# Reshaping a minibinder for a MalT-like TPR protein

Our target is the MalT-like TPR region domain-containing protein from Thermogemmatispora tikiterensis.

Target sequence: MIAAARTTLEEAFAIRIPERTYYNTKAAAFLSLGWPREAMEILTALMDLPGDEVMTRQHAYSHYLWAQAYADLRLSEAAVPSAQVAAVKMKQIKSRLHLCRLRGLHAQLSQLDGSNLEVIRFGVLLQSEGRSR

Starting binder: SEEQRREERAILAYLTLQEFVDRADRAMDRAGVTDPAVRRAVKRRVRRKVKRAVRDWVRFMNGDDTEDEDEDDD

All the structures and binding effects here are computed rather than measured, so they may be mistaken.

## 1. T16N

We begin with T16N, in a binder loop where threonine only grazes the target's T25 and A29. The variant ranks about level with the start. Asparagine rests against the target's Y22 and hydrogen bonds to it, but some packing is lost elsewhere, perhaps cancelling the benefit. The start remains our working design.

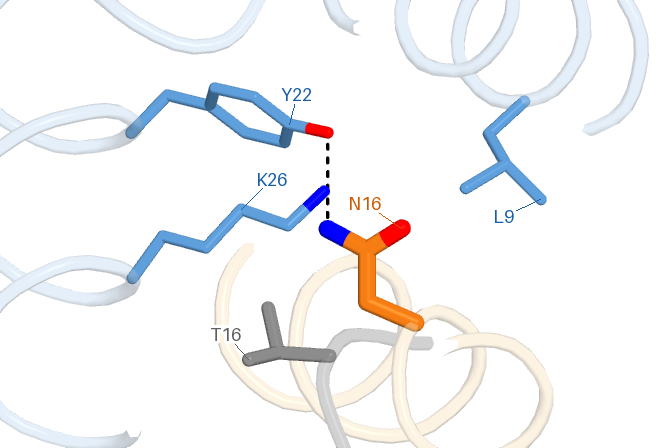
T16N near the target's Y22 and K26, with the old binder overlaid on the new pose, the old side chain gray, the new one orange and target residues blue. Dashes in these pictures mark polar contacts in a single prediction; the text goes by what most predictions agree on, which may be fewer bonds.

## 2. V50S and R52F

Now take two swaps in the binder's third helix. V50 packs against the target's A29 and L33, while R52 sits near the target's similarly charged R101. The pair is predicted to bind worse, and we keep neither. Both new side chains make only glancing contact. Losing valine's hydrophobic packing could be responsible, though we cannot separate the swaps.

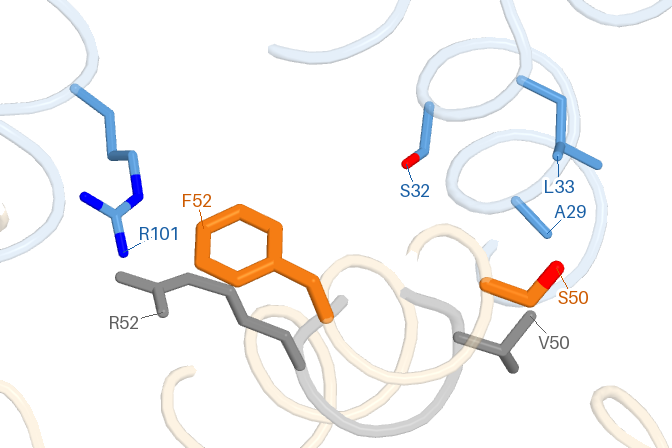
V50S and R52F with the target's A29, S32, L33 and R101.

## 3. M61N

Further along that helix, M61 lies against the target's R57 and Q58. M61N brings a large predicted loss, so methionine stays. Asparagine hydrogen bonds to the target's Q58 but gives up the packing. A short polar group is probably a poor substitute for a long, flexible, nonpolar one here.

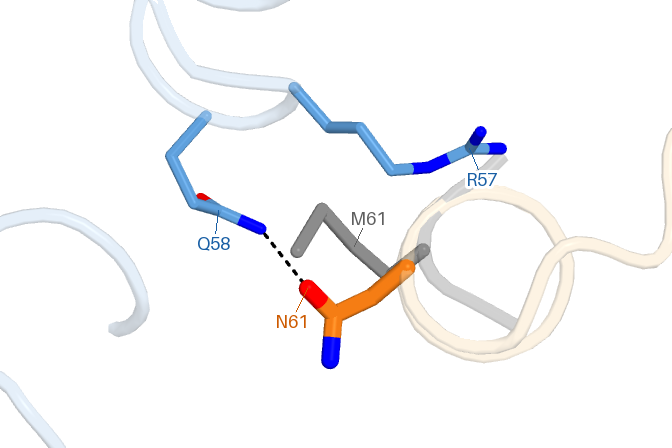
M61N beside the target's R57 and Q58.

## 4. V50W

What about V50W, replacing the valine that touches the target's A29 and L33? This variant is expected to be a much weaker binder, and we drop it. Tryptophan reaches the target's T25, K26 and A29, and the binder shifts position. The ring seems too bulky for valine's place.

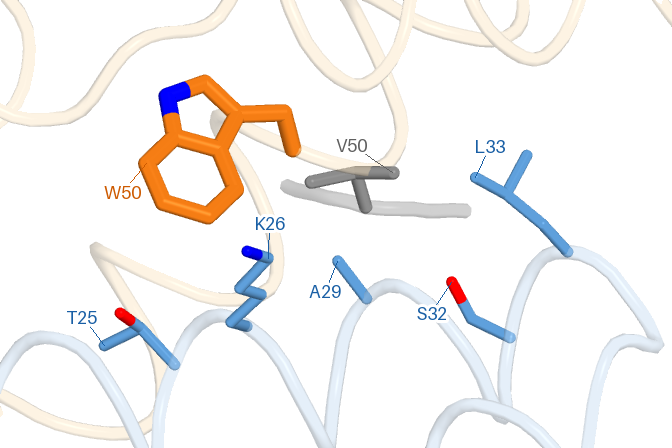
V50W among the target's T25, K26, A29, S32 and L33.

## 5. E69R

E69R reverses a charge in the binder's acidic tail, where glutamate has no lasting contact with the target. The ranking hardly moves. Arginine finds no steady partner either, which probably explains the indifference, and the working design is unchanged.

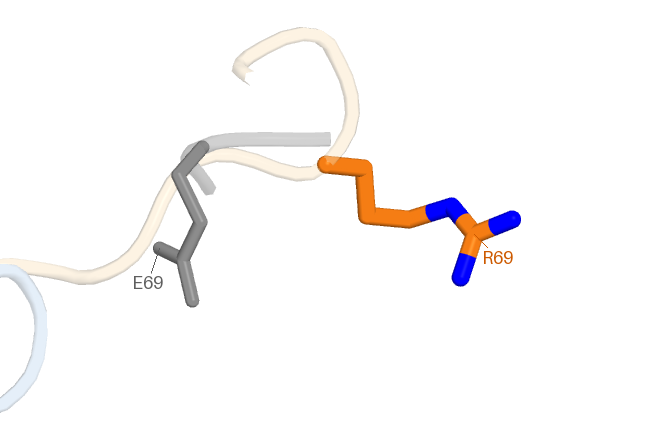
E69R, with the old binder overlaid on the new pose and no target residue near enough to draw.

## 6. F60Y

F60, in the binder's third helix, nestles among the target's R57, Y61, M90, I93 and H98, with a backbone hydrogen bond to that arginine. F60Y ranks lower and is set aside. Tyrosine keeps all this and adds a hydrogen bond to the backbone of the target's R57, so the contacts don't explain the loss. Perhaps a hydroxyl is costly to bury here.

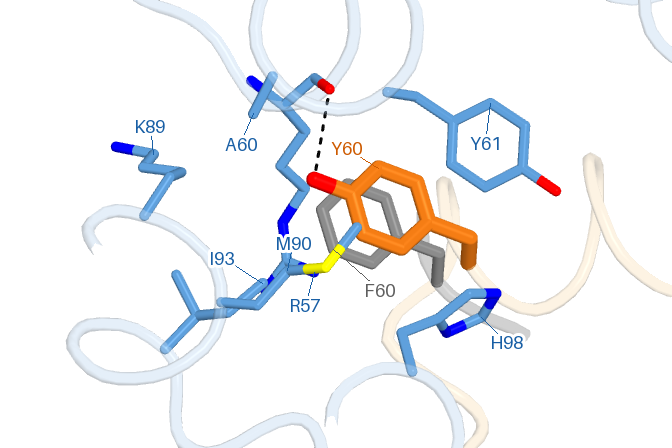
F60Y surrounded by the target's R57, Y61, M90, I93 and H98.

## 7. D56K

One turn back, the binder's D56 forms a salt bridge with the target's R101. D56K is predicted to bind better and becomes the working design.

Notice that we have traded a salt bridge for neighboring positive charges, so local chemistry doesn't explain the gain. The pose also shifts: the binder's I11 takes over from L12 against the target's T21 and T25, and its A10 meets the target's F13. That new seating may be the benefit.

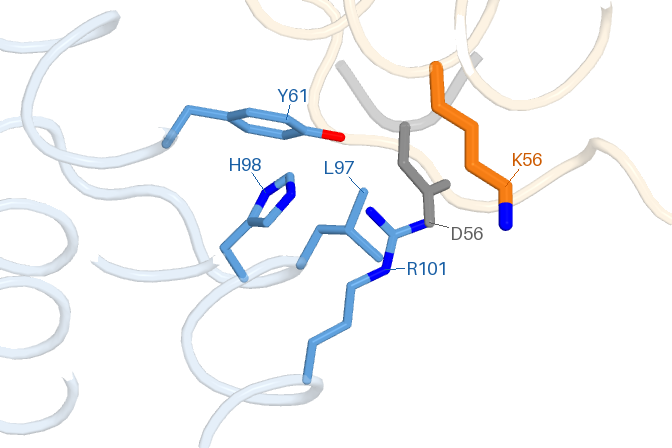
D56K near the target's Y61, L97, H98 and R101.

## 8. W57Y

Next door, the binder's W57 packs against the target's T21, T25 and Y61. W57Y gives a predicted loss, and we keep tryptophan. Tyrosine hydrogen bonds to the target's N24 but loses T25, and the binder moves, pulling its I11 off the target's T21 and T25. That rearrangement may matter more than the smaller ring itself.

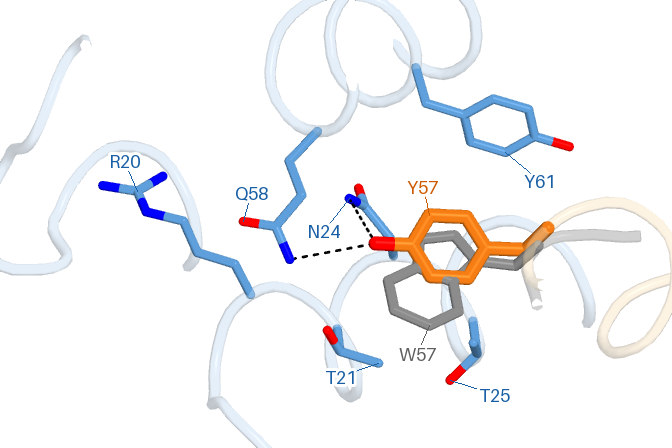
W57Y with the target's T21, N24, T25, Q58 and Y61.

## 9. K49M

K49, also in the binder's third helix, leans on the target's L33. With K49M, the variant ranks far lower and is discarded. No reliable pose emerges, so we have no contacts to explain why such a similarly sized side chain fares so poorly.

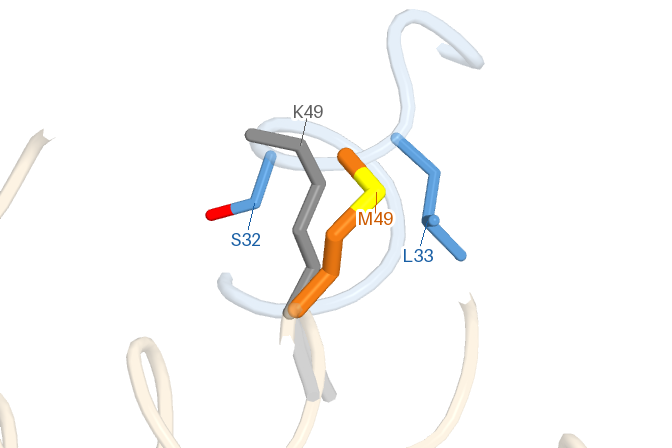
K49M beside the target's S32 and L33.

## 10. F60D

F60D puts a small acid in place of the binder's ring among the target's R57, Y61, M90, I93 and H98. It is predicted to bind far worse, so phenylalanine stays. In a shifted pose, aspartate touches the target's L97 and forms a salt bridge with R101. That apparently cannot repay leaving a largely hydrophobic pocket empty.

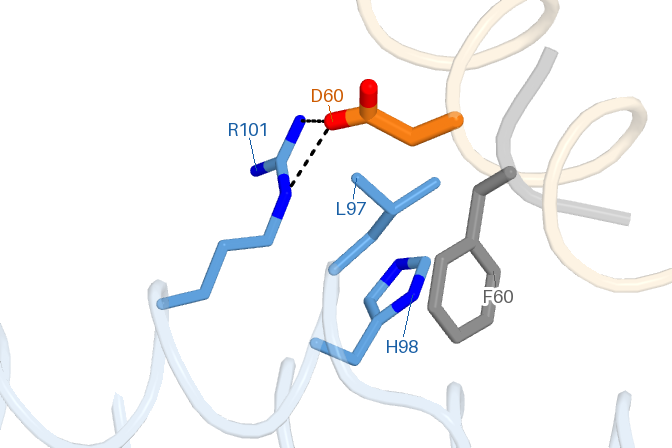
F60D with the target's L97, H98 and R101, the old binder overlaid on the new pose.

## 11. R9A and R23P

Here two binder arginines change. R9, in the first helix, packs against the target's F13, and R23, in the second, against its F30 and W35. The result is a large predicted loss with no dependable pose, and neither swap survives. Proline may disrupt the helix, but both swaps also remove long side chains from aromatic partners, so the blame is unresolved.

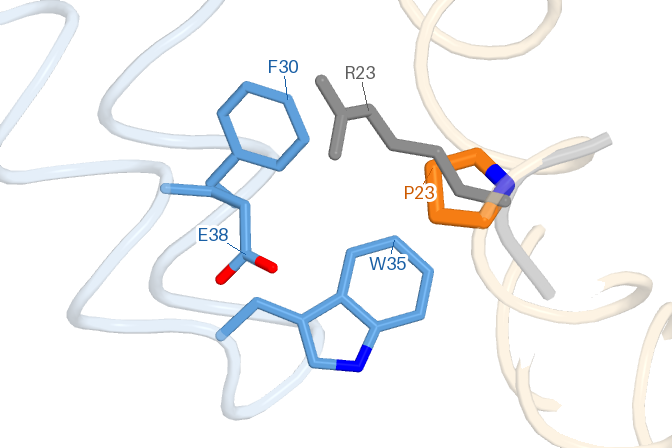
R23P near the target's F30, W35 and E38, with the variant overlaid on the earlier pose.

## 12. Y14A and T16N

Y14, in the binder's first helix, touches the target's R6 and I17, while its loop residue T16 now has no steady partner. With Y14A and T16N together, we expect a stronger binder, and both join the working design.

Alanine retains the target's I17, asparagine makes no lasting contact, and the binder's W57 gains the target's N24. Removing a bulky ring may let the binder settle. T16N alone was neutral, but in a different background, so we cannot credit either swap.

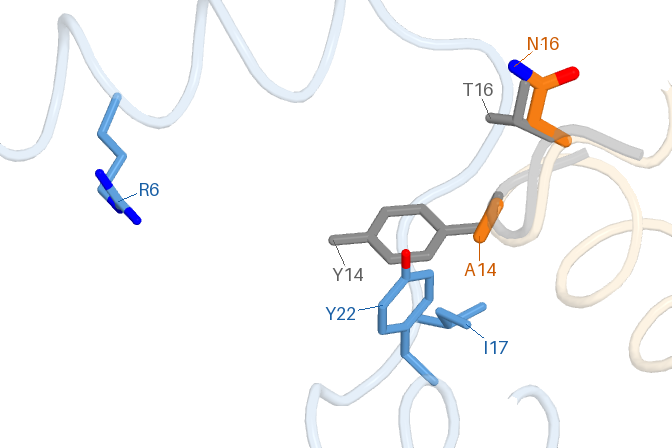
Y14A and T16N with the target's R6, I17 and Y22.

## 13. V46Y and K49F

Back in the binder's third helix, V46 touches the target's L33, and K49 touches its S32 and L33. The double swap ranks far lower and is dropped. The pose shifts and neither ring finds a steady contact. Together they may crowd this edge of the interface.

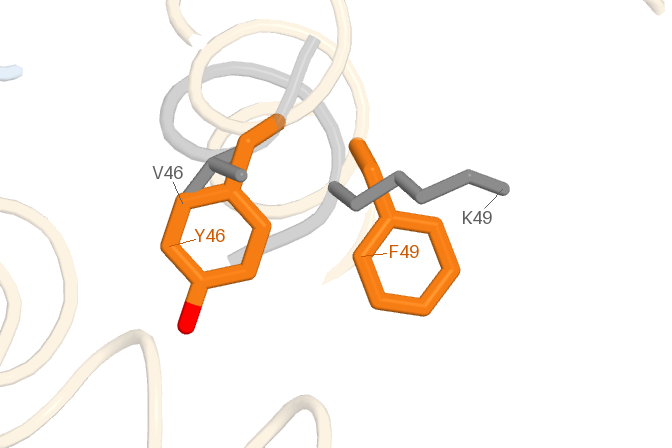
V46Y and K49F, with the old binder overlaid on the new pose and no target residue close enough to draw.

## 14. D65H

In the binder's tail, D65 forms a salt bridge with the target's R57, and both packs and hydrogen bonds with its S95. D65H is expected to be a weaker binder, so aspartate stays. Histidine merely brushes the target's K94, and losing those polar links is the likely cost.

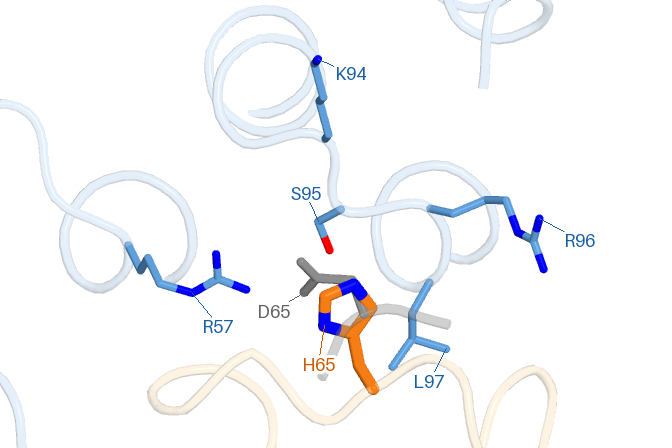
D65H near the target's R57, K94, S95 and L97.

## 15. K49Y

K49Y replaces the binder lysine lying against the target's S32 and L33. Predicted binding is essentially unchanged, and we don't adopt it. Tyrosine still packs on the target's L33. So a positive charge seems dispensable here, and an aromatic ring can fit.

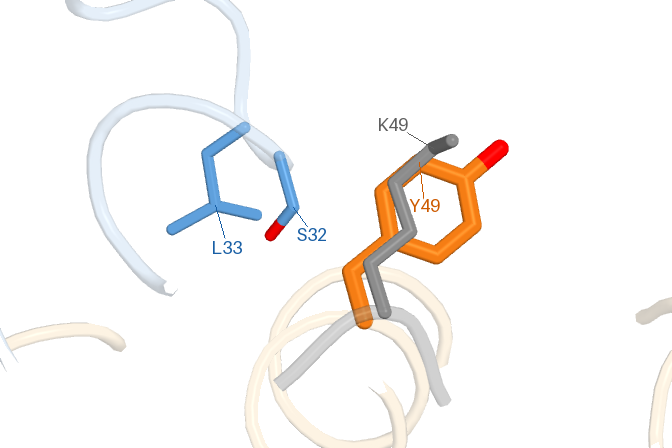
K49Y alongside the target's S32 and L33.

## 16. K56Q and W57Y

The binder's K56 now packs against the target's R101, and its W57 against the target's T21, N24, T25, Q58 and Y61. K56Q with W57Y ranks about the same, leaving the working design in place. Glutamine just skims the target's R101, while tyrosine keeps most of the packing and hydrogen bonds to the target's Q58, which may be enough to compensate.

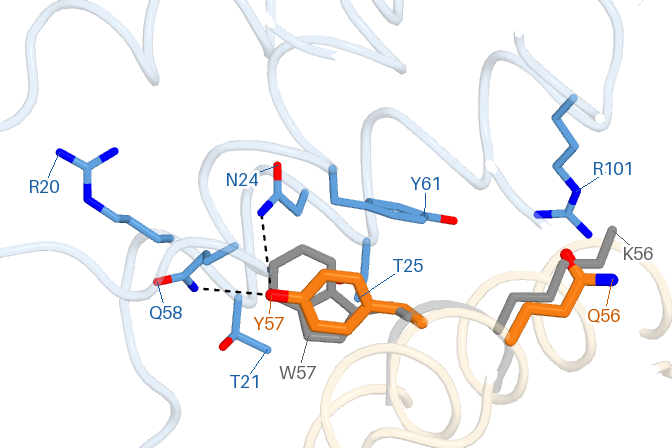
K56Q and W57Y with the target's T21, N24, T25, Q58, Y61 and R101.

## 17. I11Q and D65G

These swaps sit far apart in the binder. I11 packs against the target's I17, T21 and T25, and D65 holds its R57 and S95. The variant is predicted to bind worse and is not kept. In a shifted pose, glutamine hydrogen bonds to the target's T25 but loses T21, and glycine forfeits both of aspartate's partners. The latter echoes D65H, though either swap could contribute.

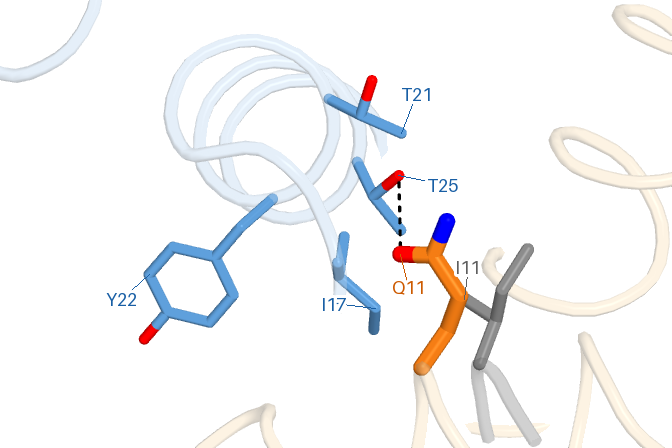
I11Q with the target's I17, T21, Y22 and T25.

## 18. W57Y

We revisit W57Y alone, with the binder's tryptophan now touching the target's T21, N24, T25, Q58 and Y61. There is no clear predicted gain or loss, so tryptophan remains. Tyrosine loses the target's T21, but keeps T25 and hydrogen bonds to Q58. Its earlier penalty seems to depend on the surrounding design. And since adding K56Q made little difference, lysine's charge looks unnecessary too.

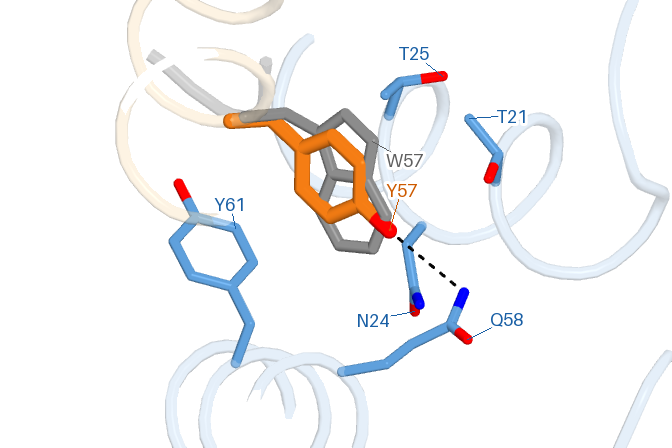
W57Y among the target's T21, N24, T25, Q58 and Y61.

## What this target wants from a binder

Our best design carries Y14A, T16N and D56K. It ranks far higher than the start, with a confidently modelled interface.

Final binder: SEEQRREERAILAALNLQEFVDRADRAMDRAGVTDPAVRRAVKRRVRRKVKRAVRKWVRFMNGDDTEDEDEDDD

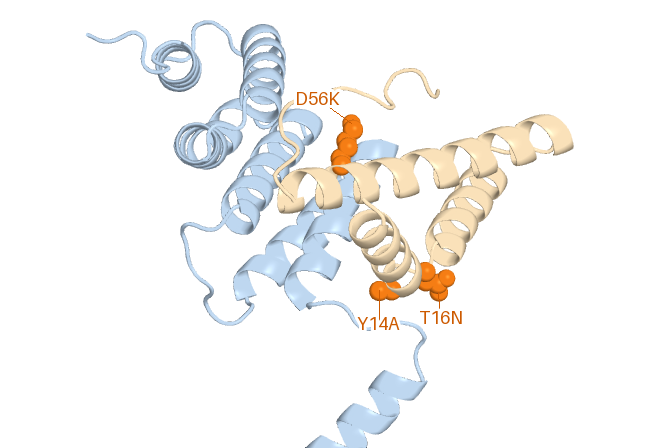
The final complex, with the target pale blue, the binder pale orange and the changed side chains as orange spheres.

The predictions favor nonpolar packing from the binder's third helix: phenylalanine at 60 in the pocket around the target's Y61, M90 and I93, methionine at 61 against the target's R57 and Q58, and a compact valine at 50 against the target's A29. Binder position 57 suits tryptophan or, in some backgrounds, tyrosine. At 56, lysine is favored over aspartate, and glutamine appears acceptable. At 49, lysine or tyrosine serves, but methionine does not.

In the binder's tail, they favor aspartate at 65, paired with the target's R57 and S95. The binder's I11 and R23 also make contacts worth preserving, though neither was changed alone, and alanine at 14 is favored alongside asparagine at 16.

They disfavor bulk at binder position 50, paired rings at 46 and 49, and trading nonpolar side chains at 60 or 61 for more polar ones, even when that buys a hydrogen bond or salt bridge.